The starting design was a 74-residue minibinder with two strands and two helices, modelled against a Bacillus protein containing a Defence against restriction A C-terminal domain.

Target sequence: MSTLYWYAYRLRGFSPSCQPKGFIDRNDDYGRFGSIAYNRPLTEQELSDYELDEIIEGKPMGIQLNCLLNKGDKSISEDERDKFLSDFGDLLGTYGFEVNEDFTCELVELED

Starting binder: SRPQLRLTFLARPKPDTKNKELIEAFRNAENDPESRRKILEILLSILPELLPGWKIKASIRAGNSEPVSATEIN

Here is the predicted structure of the unmutated complex.
Amino acid sequence: MSTLYWYAYRLRGFSPSCQPKGFIDRNDDYGRFGSIAYNRPLTEQELSDYELDEIIEGKPMGIQLNCLLNKGDKSISEDERDKFLSDFGDLLGTYGFEVNEDFTCELVELED
Amino acid sequence: SRPQLRLTFLARPKPDTKNKELIEAFRNAENDPESRRKILEILLSILPELLPGWKIKASIRAGNSEPVSATEIN
Repeated sequence: MSTLYWYAYRLRGFSPSCQPKGFIDRNDDYGRFGSIAYNRPLTEQELSDYELDEIIEGKPMGIQLNCLLNKGDKSISEDERDKFLSDFGDLLGTYGFEVNEDFTCELVELED
Repeated sequence: SRPQLRLTFLARPKPDTKNKELIEAFRNAENDPESRRKILEILLSILPELLPGWKIKASIRAGNSEPVSATEIN
């Protein structure tokens, strides 16, 4: 079992000379521009050179929610969905969560 | 078939939160299904305020861990 050290990209892209090297895992959904992991702590110089921020608390966590409408077959409008997402994000913040900005929310149909 | 709203996101504790139970649950989440369940229960306590009358099925996963699932509010 190895300890992973996670770092978030500060920027969307890099020149080839600045690209982080040697990472052993990746999570493109954590942090604004994704994150990478090493099996050792990076130095301050490496953080500066690669333009990475240390992720000090918590590990990225994938959370998937499926909401089945139980008041008949009524759908939800795009405006109602957007308001729900905004309100949910606000309540999550009140409970101490930080979430990625890119909530994925879609209306799906399942056969069940 | 029935329409469902599928919501997916990543989460961590806010850097300045004082919620020590949340911090500890996140710290242990990869190795401890009960810690994953505690986090999930918090999420499932907020959703009925926003989606009254919806049934909710949810799962939570930390890193490469096995997902923990829970069902639902009437």

Nothing was measured in a lab: the structures were predicted, and every outcome was judged by computation.

The binder's first strand ran between two target strands, making backbone hydrogen bonds with target Met61 to Cys67 on one side and Glu98 to Leu110 on the other. Its second strand paired along target Gly62 to Leu68. Its helices covered a hydrophobic patch that included target Phe84, Phe88, Tyr95 and Phe97. Each design below was built on the best one so far, the template, and compared with it.

## Design 1: Ala11 and Ile39

Changing binder alanine 11 to tryptophan and isoleucine 39 to tyrosine was predicted to lower affinity. Ala11 had paired with the backbone of target Met61, while Ile39, on the second helix, rested against target Met61 and Phe97. The variant could not be placed reliably, so there were no new contacts to read. Two large rings may have crowded the same region, though neither edit was tested alone. Both were dropped.

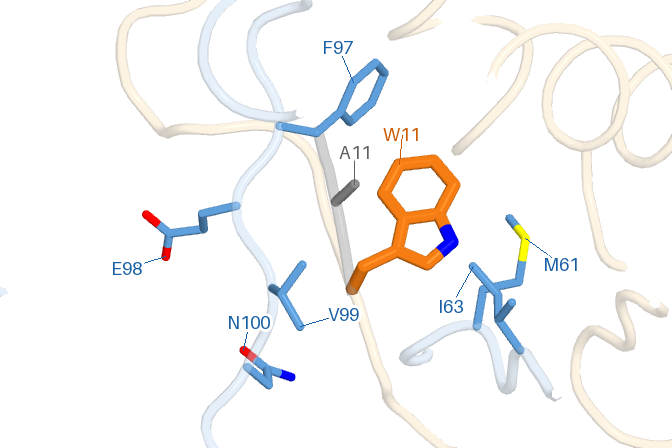
Alanine 11 to tryptophan, with the old side chain gray, the new one orange, and target residues including Met61, Ile63 and Phe97 blue. In every panel, a dashed line is a polar contact in that particular model; some don't hold up in repeat predictions, and the text doesn't count them.

## Design 2: Pro13 and Phe26

With binder proline 13 to arginine and phenylalanine 26 to arginine, the modelled complex appeared less stable than the template. Pro13, in a loop, had only grazed target Gly96 and Glu98, whereas Phe26, on the first helix, lay against target Met61 and Phe97. No trustworthy arrangement emerged. Putting a charge on that greasy surface was a plausible cost, as was losing proline's rigidity. The template stayed.

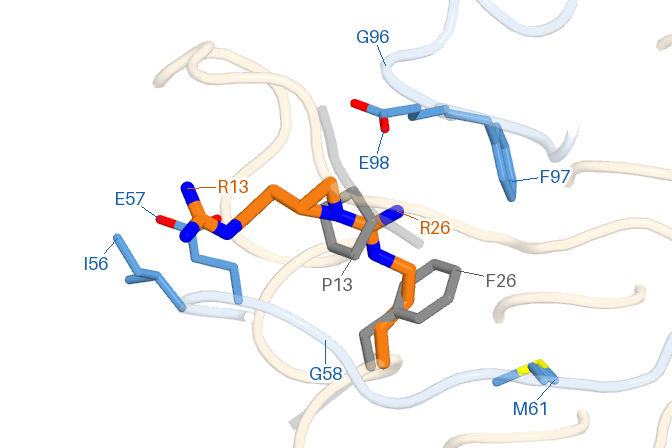
Phenylalanine 26 to arginine and proline 13 to arginine, overlaid on the earlier pose, with target Met61, Gly96, Phe97 and Glu98.

## Design 3: Ala11 and Ile39

Carrying alanine 11 to isoleucine and isoleucine 39 to valine, the binder was expected to bind much like the template. Ile11 reached target Ile63, Phe97 and Val99 but lacked the backbone bond to Met61. The shorter Val39 kept target Phe97 and let go of Met61. The added packing may simply have balanced the losses, and neither edit was kept.

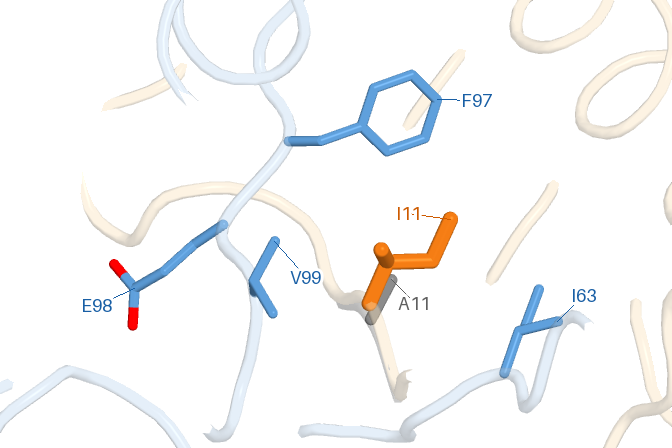
Alanine 11 to isoleucine beside target Ile63, Phe97 and Val99, with the old binder overlaid on the new pose.

## Design 4: Ser45

The binder edit serine 45 to tryptophan was neutral for predicted affinity. Serine, on the second helix, had scarcely reached target Tyr95. Tryptophan leaned on that ring, but binder Ile42 lost its own contact with it, which suggested an exchange with little net gain. The edit was left behind.

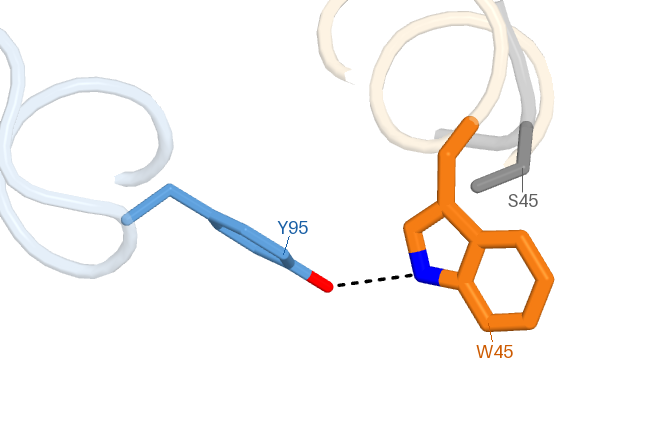
Serine 45 to tryptophan next to target Tyr95.

## Design 5: Ser1

Here's what serine 1 to aspartate did to the binder: it left computed affinity unchanged. The terminal serine had hydrogen-bonded to target Glu109, and aspartate found no lasting partner. Chain ends are often mobile and solvated, so that bond was probably worth little. The template kept serine.

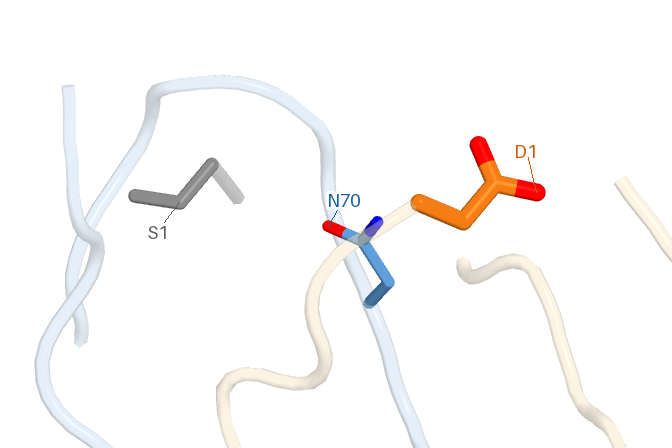
Serine 1 to aspartate with target Asn70, the old binder superimposed on the new pose.

## Design 6: Gln4, Leu7 and Lys57

Together, binder glutamine 4 to glutamate, leucine 7 to phenylalanine and lysine 57 to tyrosine were predicted to preserve affinity. All three strand positions kept their backbone bonds. Phe7 still touched target Leu65 and Phe84, but traded Phe88 and Phe103 for Leu85 and Cys105. Glu4 lost target Leu68, and Tyr57 settled against target Asn66. The paired strands apparently tolerated this reshuffling without profiting from it, and the edits were set aside.

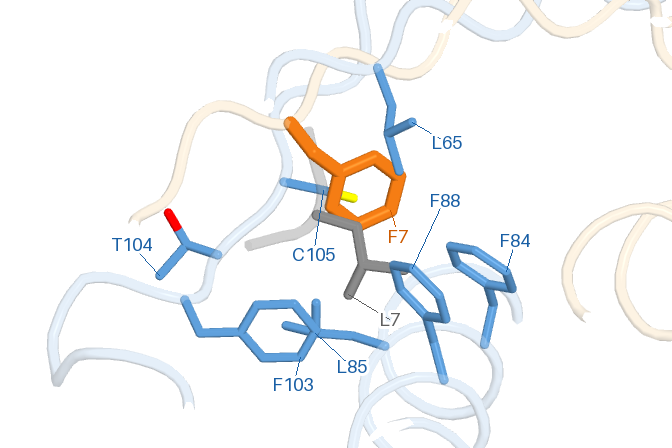
Leucine 7 to phenylalanine among target Leu65, Phe84, Leu85, Phe88 and Cys105.

## Design 7: Ile46 and Leu47

With binder isoleucine 46 to valine and leucine 47 to methionine, the modelled complex looked as stable as the template. On the second helix, Val46 held on to target Leu91, Leu92 and Tyr95 but no longer reached Phe88. Met47 kept target Phe88 and swapped Phe84 for Cys67. Both replacements were hydrophobic, which probably kept the patch adequately covered. Neither went forward.

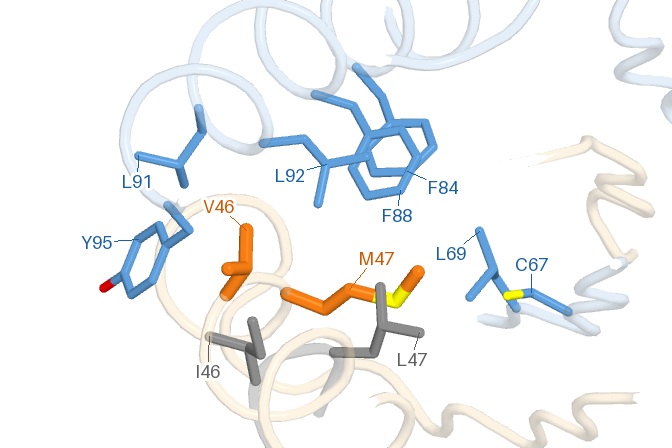
Isoleucine 46 to valine and leucine 47 to methionine, with target Cys67, Phe84, Phe88, Leu91 and Tyr95.

## Design 8: Leu5 and Lys55

Carrying leucine 5 to methionine and lysine 55 to glutamate, the binder was predicted to bind more strongly than the template. Leu5, on the first strand, had touched target Arg81 and Cys105. Met5 kept those and added Ile76, Phe84 and Leu107, suggesting that a flexible, unbranched chain fitted this pocket better. On the second strand, Glu55 retained the backbone bond to target Leu68 and came up against Asn70. Either edit could have contributed, and both entered the template.

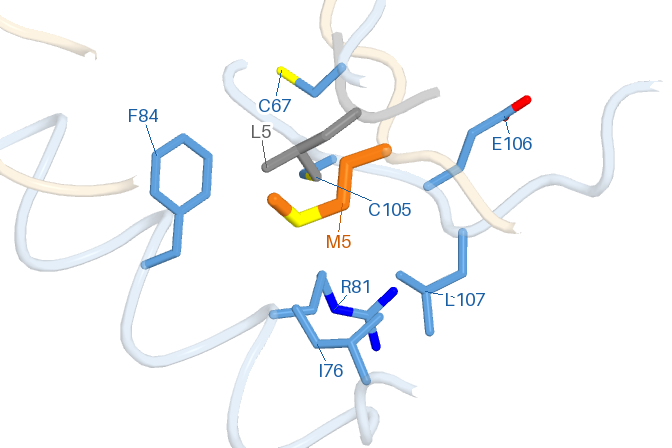
Leucine 5 to methionine among target Ile76, Arg81, Phe84, Cys105 and Leu107.

## Design 9: Ala62

The binder edit alanine 62 to glutamate made no real difference to predicted affinity. This loop alanine had sat against target Met61, which glutamate only brushed. Elsewhere, binder Arg2 gained a salt bridge to target Asp112, while binder Ile39 lost target Phe97. The loop contact seemed dispensable, but the edit was not adopted.

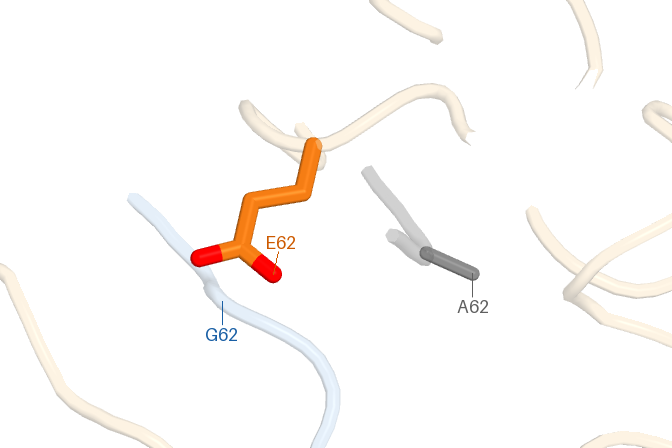
Alanine 62 to glutamate near target Gly62, with the old binder placed on the new pose.

## Design 10: Met5 and Trp54

Here's what methionine 5 to aspartate and tryptophan 54 to valine did to the binder: they lowered computed affinity. Asp5 hydrogen-bonded to target Ser75 and the Ile76 backbone, but gave up packing against Arg81, Phe84 and Leu107, and its backbone partner moved from Cys67 to Leu69. On the second strand, Trp54 had covered target Cys67, Leu68, Leu69 and Ile76, whereas valine touched Leu69 and Lys71. A charge in a largely nonpolar pocket and the missing ring could both have hurt. The pair was discarded.

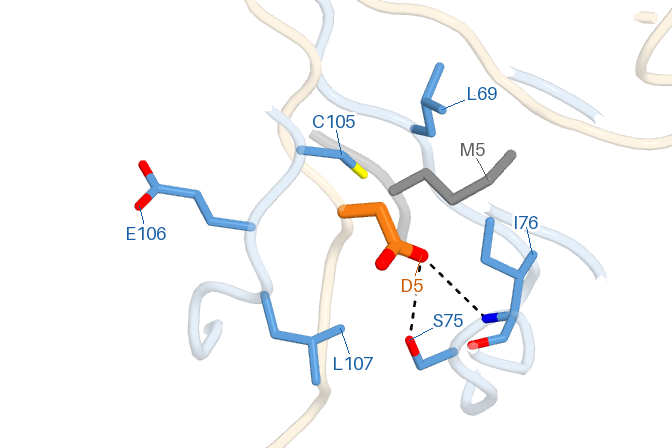
Methionine 5 to aspartate with target Leu69, Ser75, Ile76 and Cys105, the old binder overlaid on the new pose.

## Design 11: Trp54

Binder tryptophan 54 to tyrosine was predicted to enhance affinity. Tyrosine touched the same target residues as tryptophan: Cys67, Leu68, Leu69 and Ile76. Farther away, binder Arg2 gained a hydrogen bond to target Asn70, and binder Ile23 met target Ile56. The smaller ring may have fitted more comfortably, but the local contacts did not explain the gain. Tyr54 joined the template.

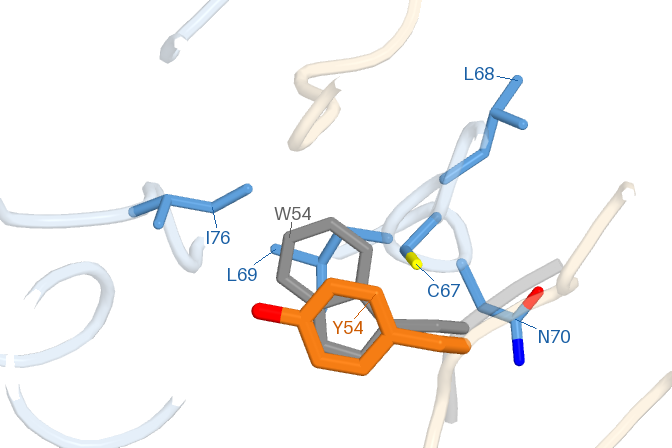
Tryptophan 54 to tyrosine beside target Cys67, Leu68, Leu69 and Ile76.

## Design 12: Phe9, Ala11 and Glu55

With binder phenylalanine 9 to tryptophan, alanine 11 to leucine and glutamate 55 to asparagine, the modelled complex appeared more stable than the template. Trp9 kept target Phe88, Leu92 and Phe103, exchanged packing on Ile63, Leu65 and Val99 for Leu85, and hydrogen-bonded to Asn100. Leu11 added side-chain contact with target Ile63, Leu65 and Phe97, and Asn55 hydrogen-bonded to target Asn70.

The strand register also shifted. The backbone partners of binder positions 9, 11 and 55 each moved two residues along the target, to Leu65, Ile63 and Asn70 respectively. The larger hydrophobic side chains may have suited that alignment, though no single edit could be credited. All three were carried forward.

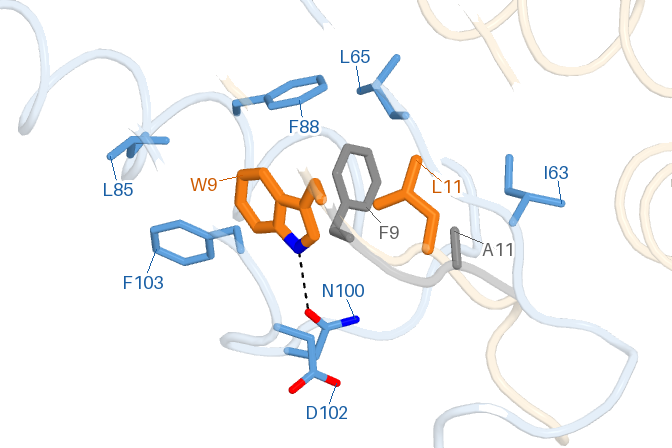
Phenylalanine 9 to tryptophan and alanine 11 to leucine, with target Ile63, Leu65, Leu85, Phe88 and Asn100.

## Design 13: Asp16

Carrying aspartate 16 to alanine, the binder was expected to bind no differently from the template. This loop aspartate had no consistent target partner, and alanine only skimmed target Ile55. The position probably lay too far toward the edge for this change to matter, and the template stood.

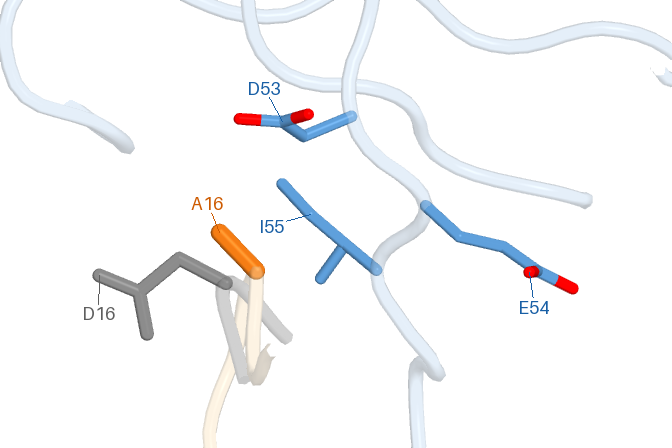
Aspartate 16 to alanine near target Asp53, Glu54 and Ile55, with the old binder superimposed on the new pose.

## Design 14: Ser45, Leu51 and Lys57

The binder edits serine 45 to phenylalanine, leucine 51 to methionine and lysine 57 to arginine were jointly neutral for predicted affinity. Phe45 lay against target Tyr95, Met51 matched leucine's contacts with target Leu69 and Phe84, and Arg57 added packing against its backbone partner, target Leu68. As in designs 4 and 6, extra contact from positions 45 and 57 brought no evident benefit. None was retained.

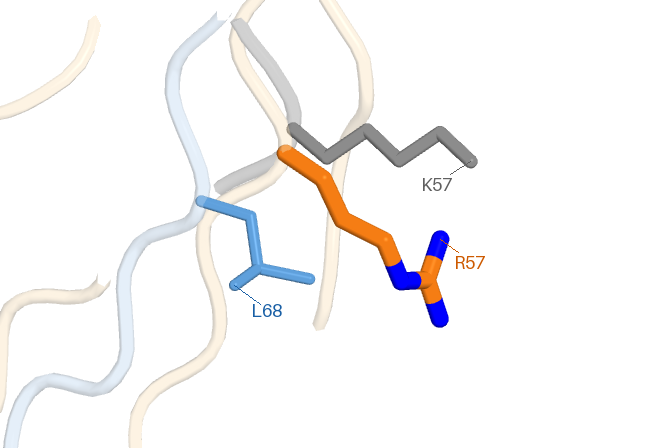
Lysine 57 to arginine alongside target Leu68.

## Design 15: Leu7 and Leu22

Here's what leucine 7 to tyrosine and leucine 22 to alanine did to the binder: they reduced predicted affinity. Tyr7 kept its backbone bond, but its side chain left target Cys67 and Phe88 for Leu69 and Leu85, and nearby binder Trp9 repacked. Ala22, on the first helix, kept target Phe97 but lost Gly96. Phenylalanine had been tolerated at position 7, so burying a hydroxyl was one possible cost, although that earlier design had a different register. Thinner helix packing was another. Both edits were rejected.

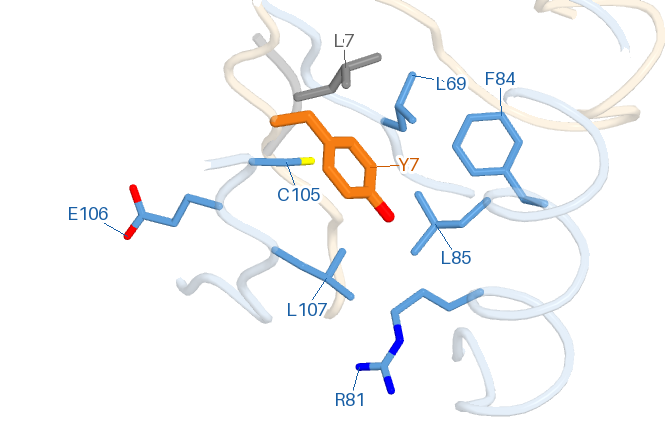
Leucine 7 to tyrosine among target Leu69, Phe84, Leu85 and Cys105.

## Design 16: Lys14 and Ala58

Binder lysine 14 to methionine with alanine 58 to arginine was predicted to lower affinity sharply. Lys14, in a loop, had hydrogen-bonded to the backbones of target Gly93 and Gly96 and rested on Phe97. Ala58, on the second strand, had made only glancing contact with target Leu65, Asn66 and Cys67. The variant had no dependable placement, leaving the cause uncertain. Methionine cannot donate lysine's side-chain hydrogen bond, and arginine may not have fitted beside the target strand. Neither was kept.

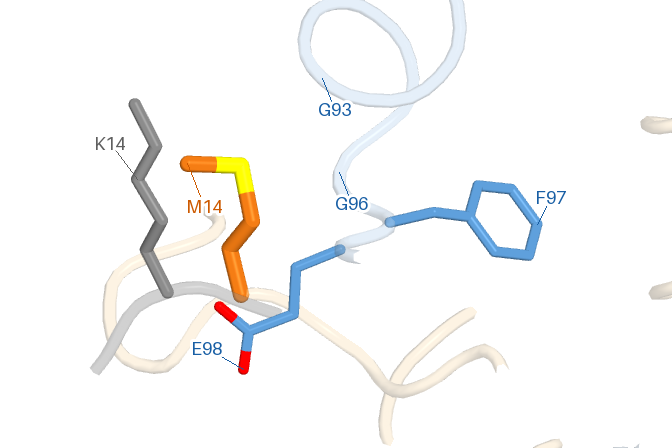
Lysine 14 to methionine with target Gly93, Gly96, Phe97 and Glu98.

## What this target wants

Design 12 was the best overall, with predicted binding far better than the start. It differed from the starting binder at Met5, Trp9, Leu11, Tyr54 and Asn55.

Final binder: SRPQMRLTWLLRPKPDTKNKELIEAFRNAENDPESRRKILEILLSILPELLPGYNIKASIRAGNSEPVSATEIN

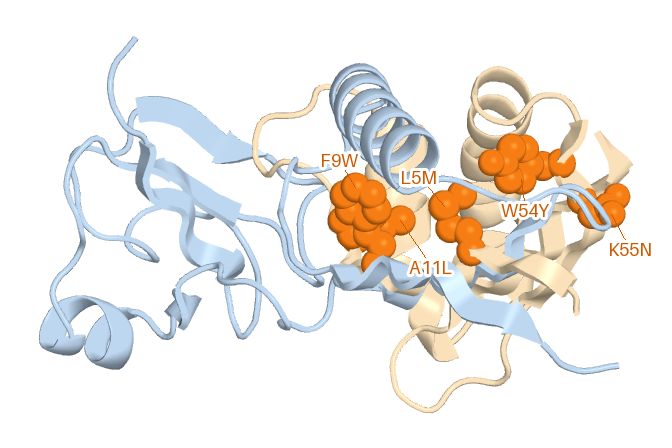
The whole final complex, with the target pale blue, the binder pale orange, and side chains that differ from the start as orange spheres.

The predictions favored a binder strand paired with the target along both edges, with hydrophobic side chains at alternating positions. In the best combination, flexible Met5 reached target Phe84 and Leu107, Leu7 and aromatic Trp9 met target Phe88, and medium-sized Leu11 lay against target Ile63 and Phe97. On the second strand, they favored tyrosine at 54, beside target Leu69 and Ile76, with polar Asn55 bonding to target Asn70.

The best model also kept nonpolar helix residues, including binder Leu22, Phe26, Ile39, Ile46 and Leu47, over the target's aromatic patch. Binder Arg12 formed salt bridges with target Glu98 and Asp102, though it was never edited, and binder Lys14 bonded to the target backbone.

The predictions disfavored designs that put charge at binder positions 5, 26 or 58, large rings at both 11 and 39, tyrosine at 7 with alanine at 22, or methionine at 14. Each of those warnings came from paired edits, so the individual culprits remained uncertain. The edits tried at positions 1, 16, 45, 57 and 62 offered no predicted gain, even where they added contact.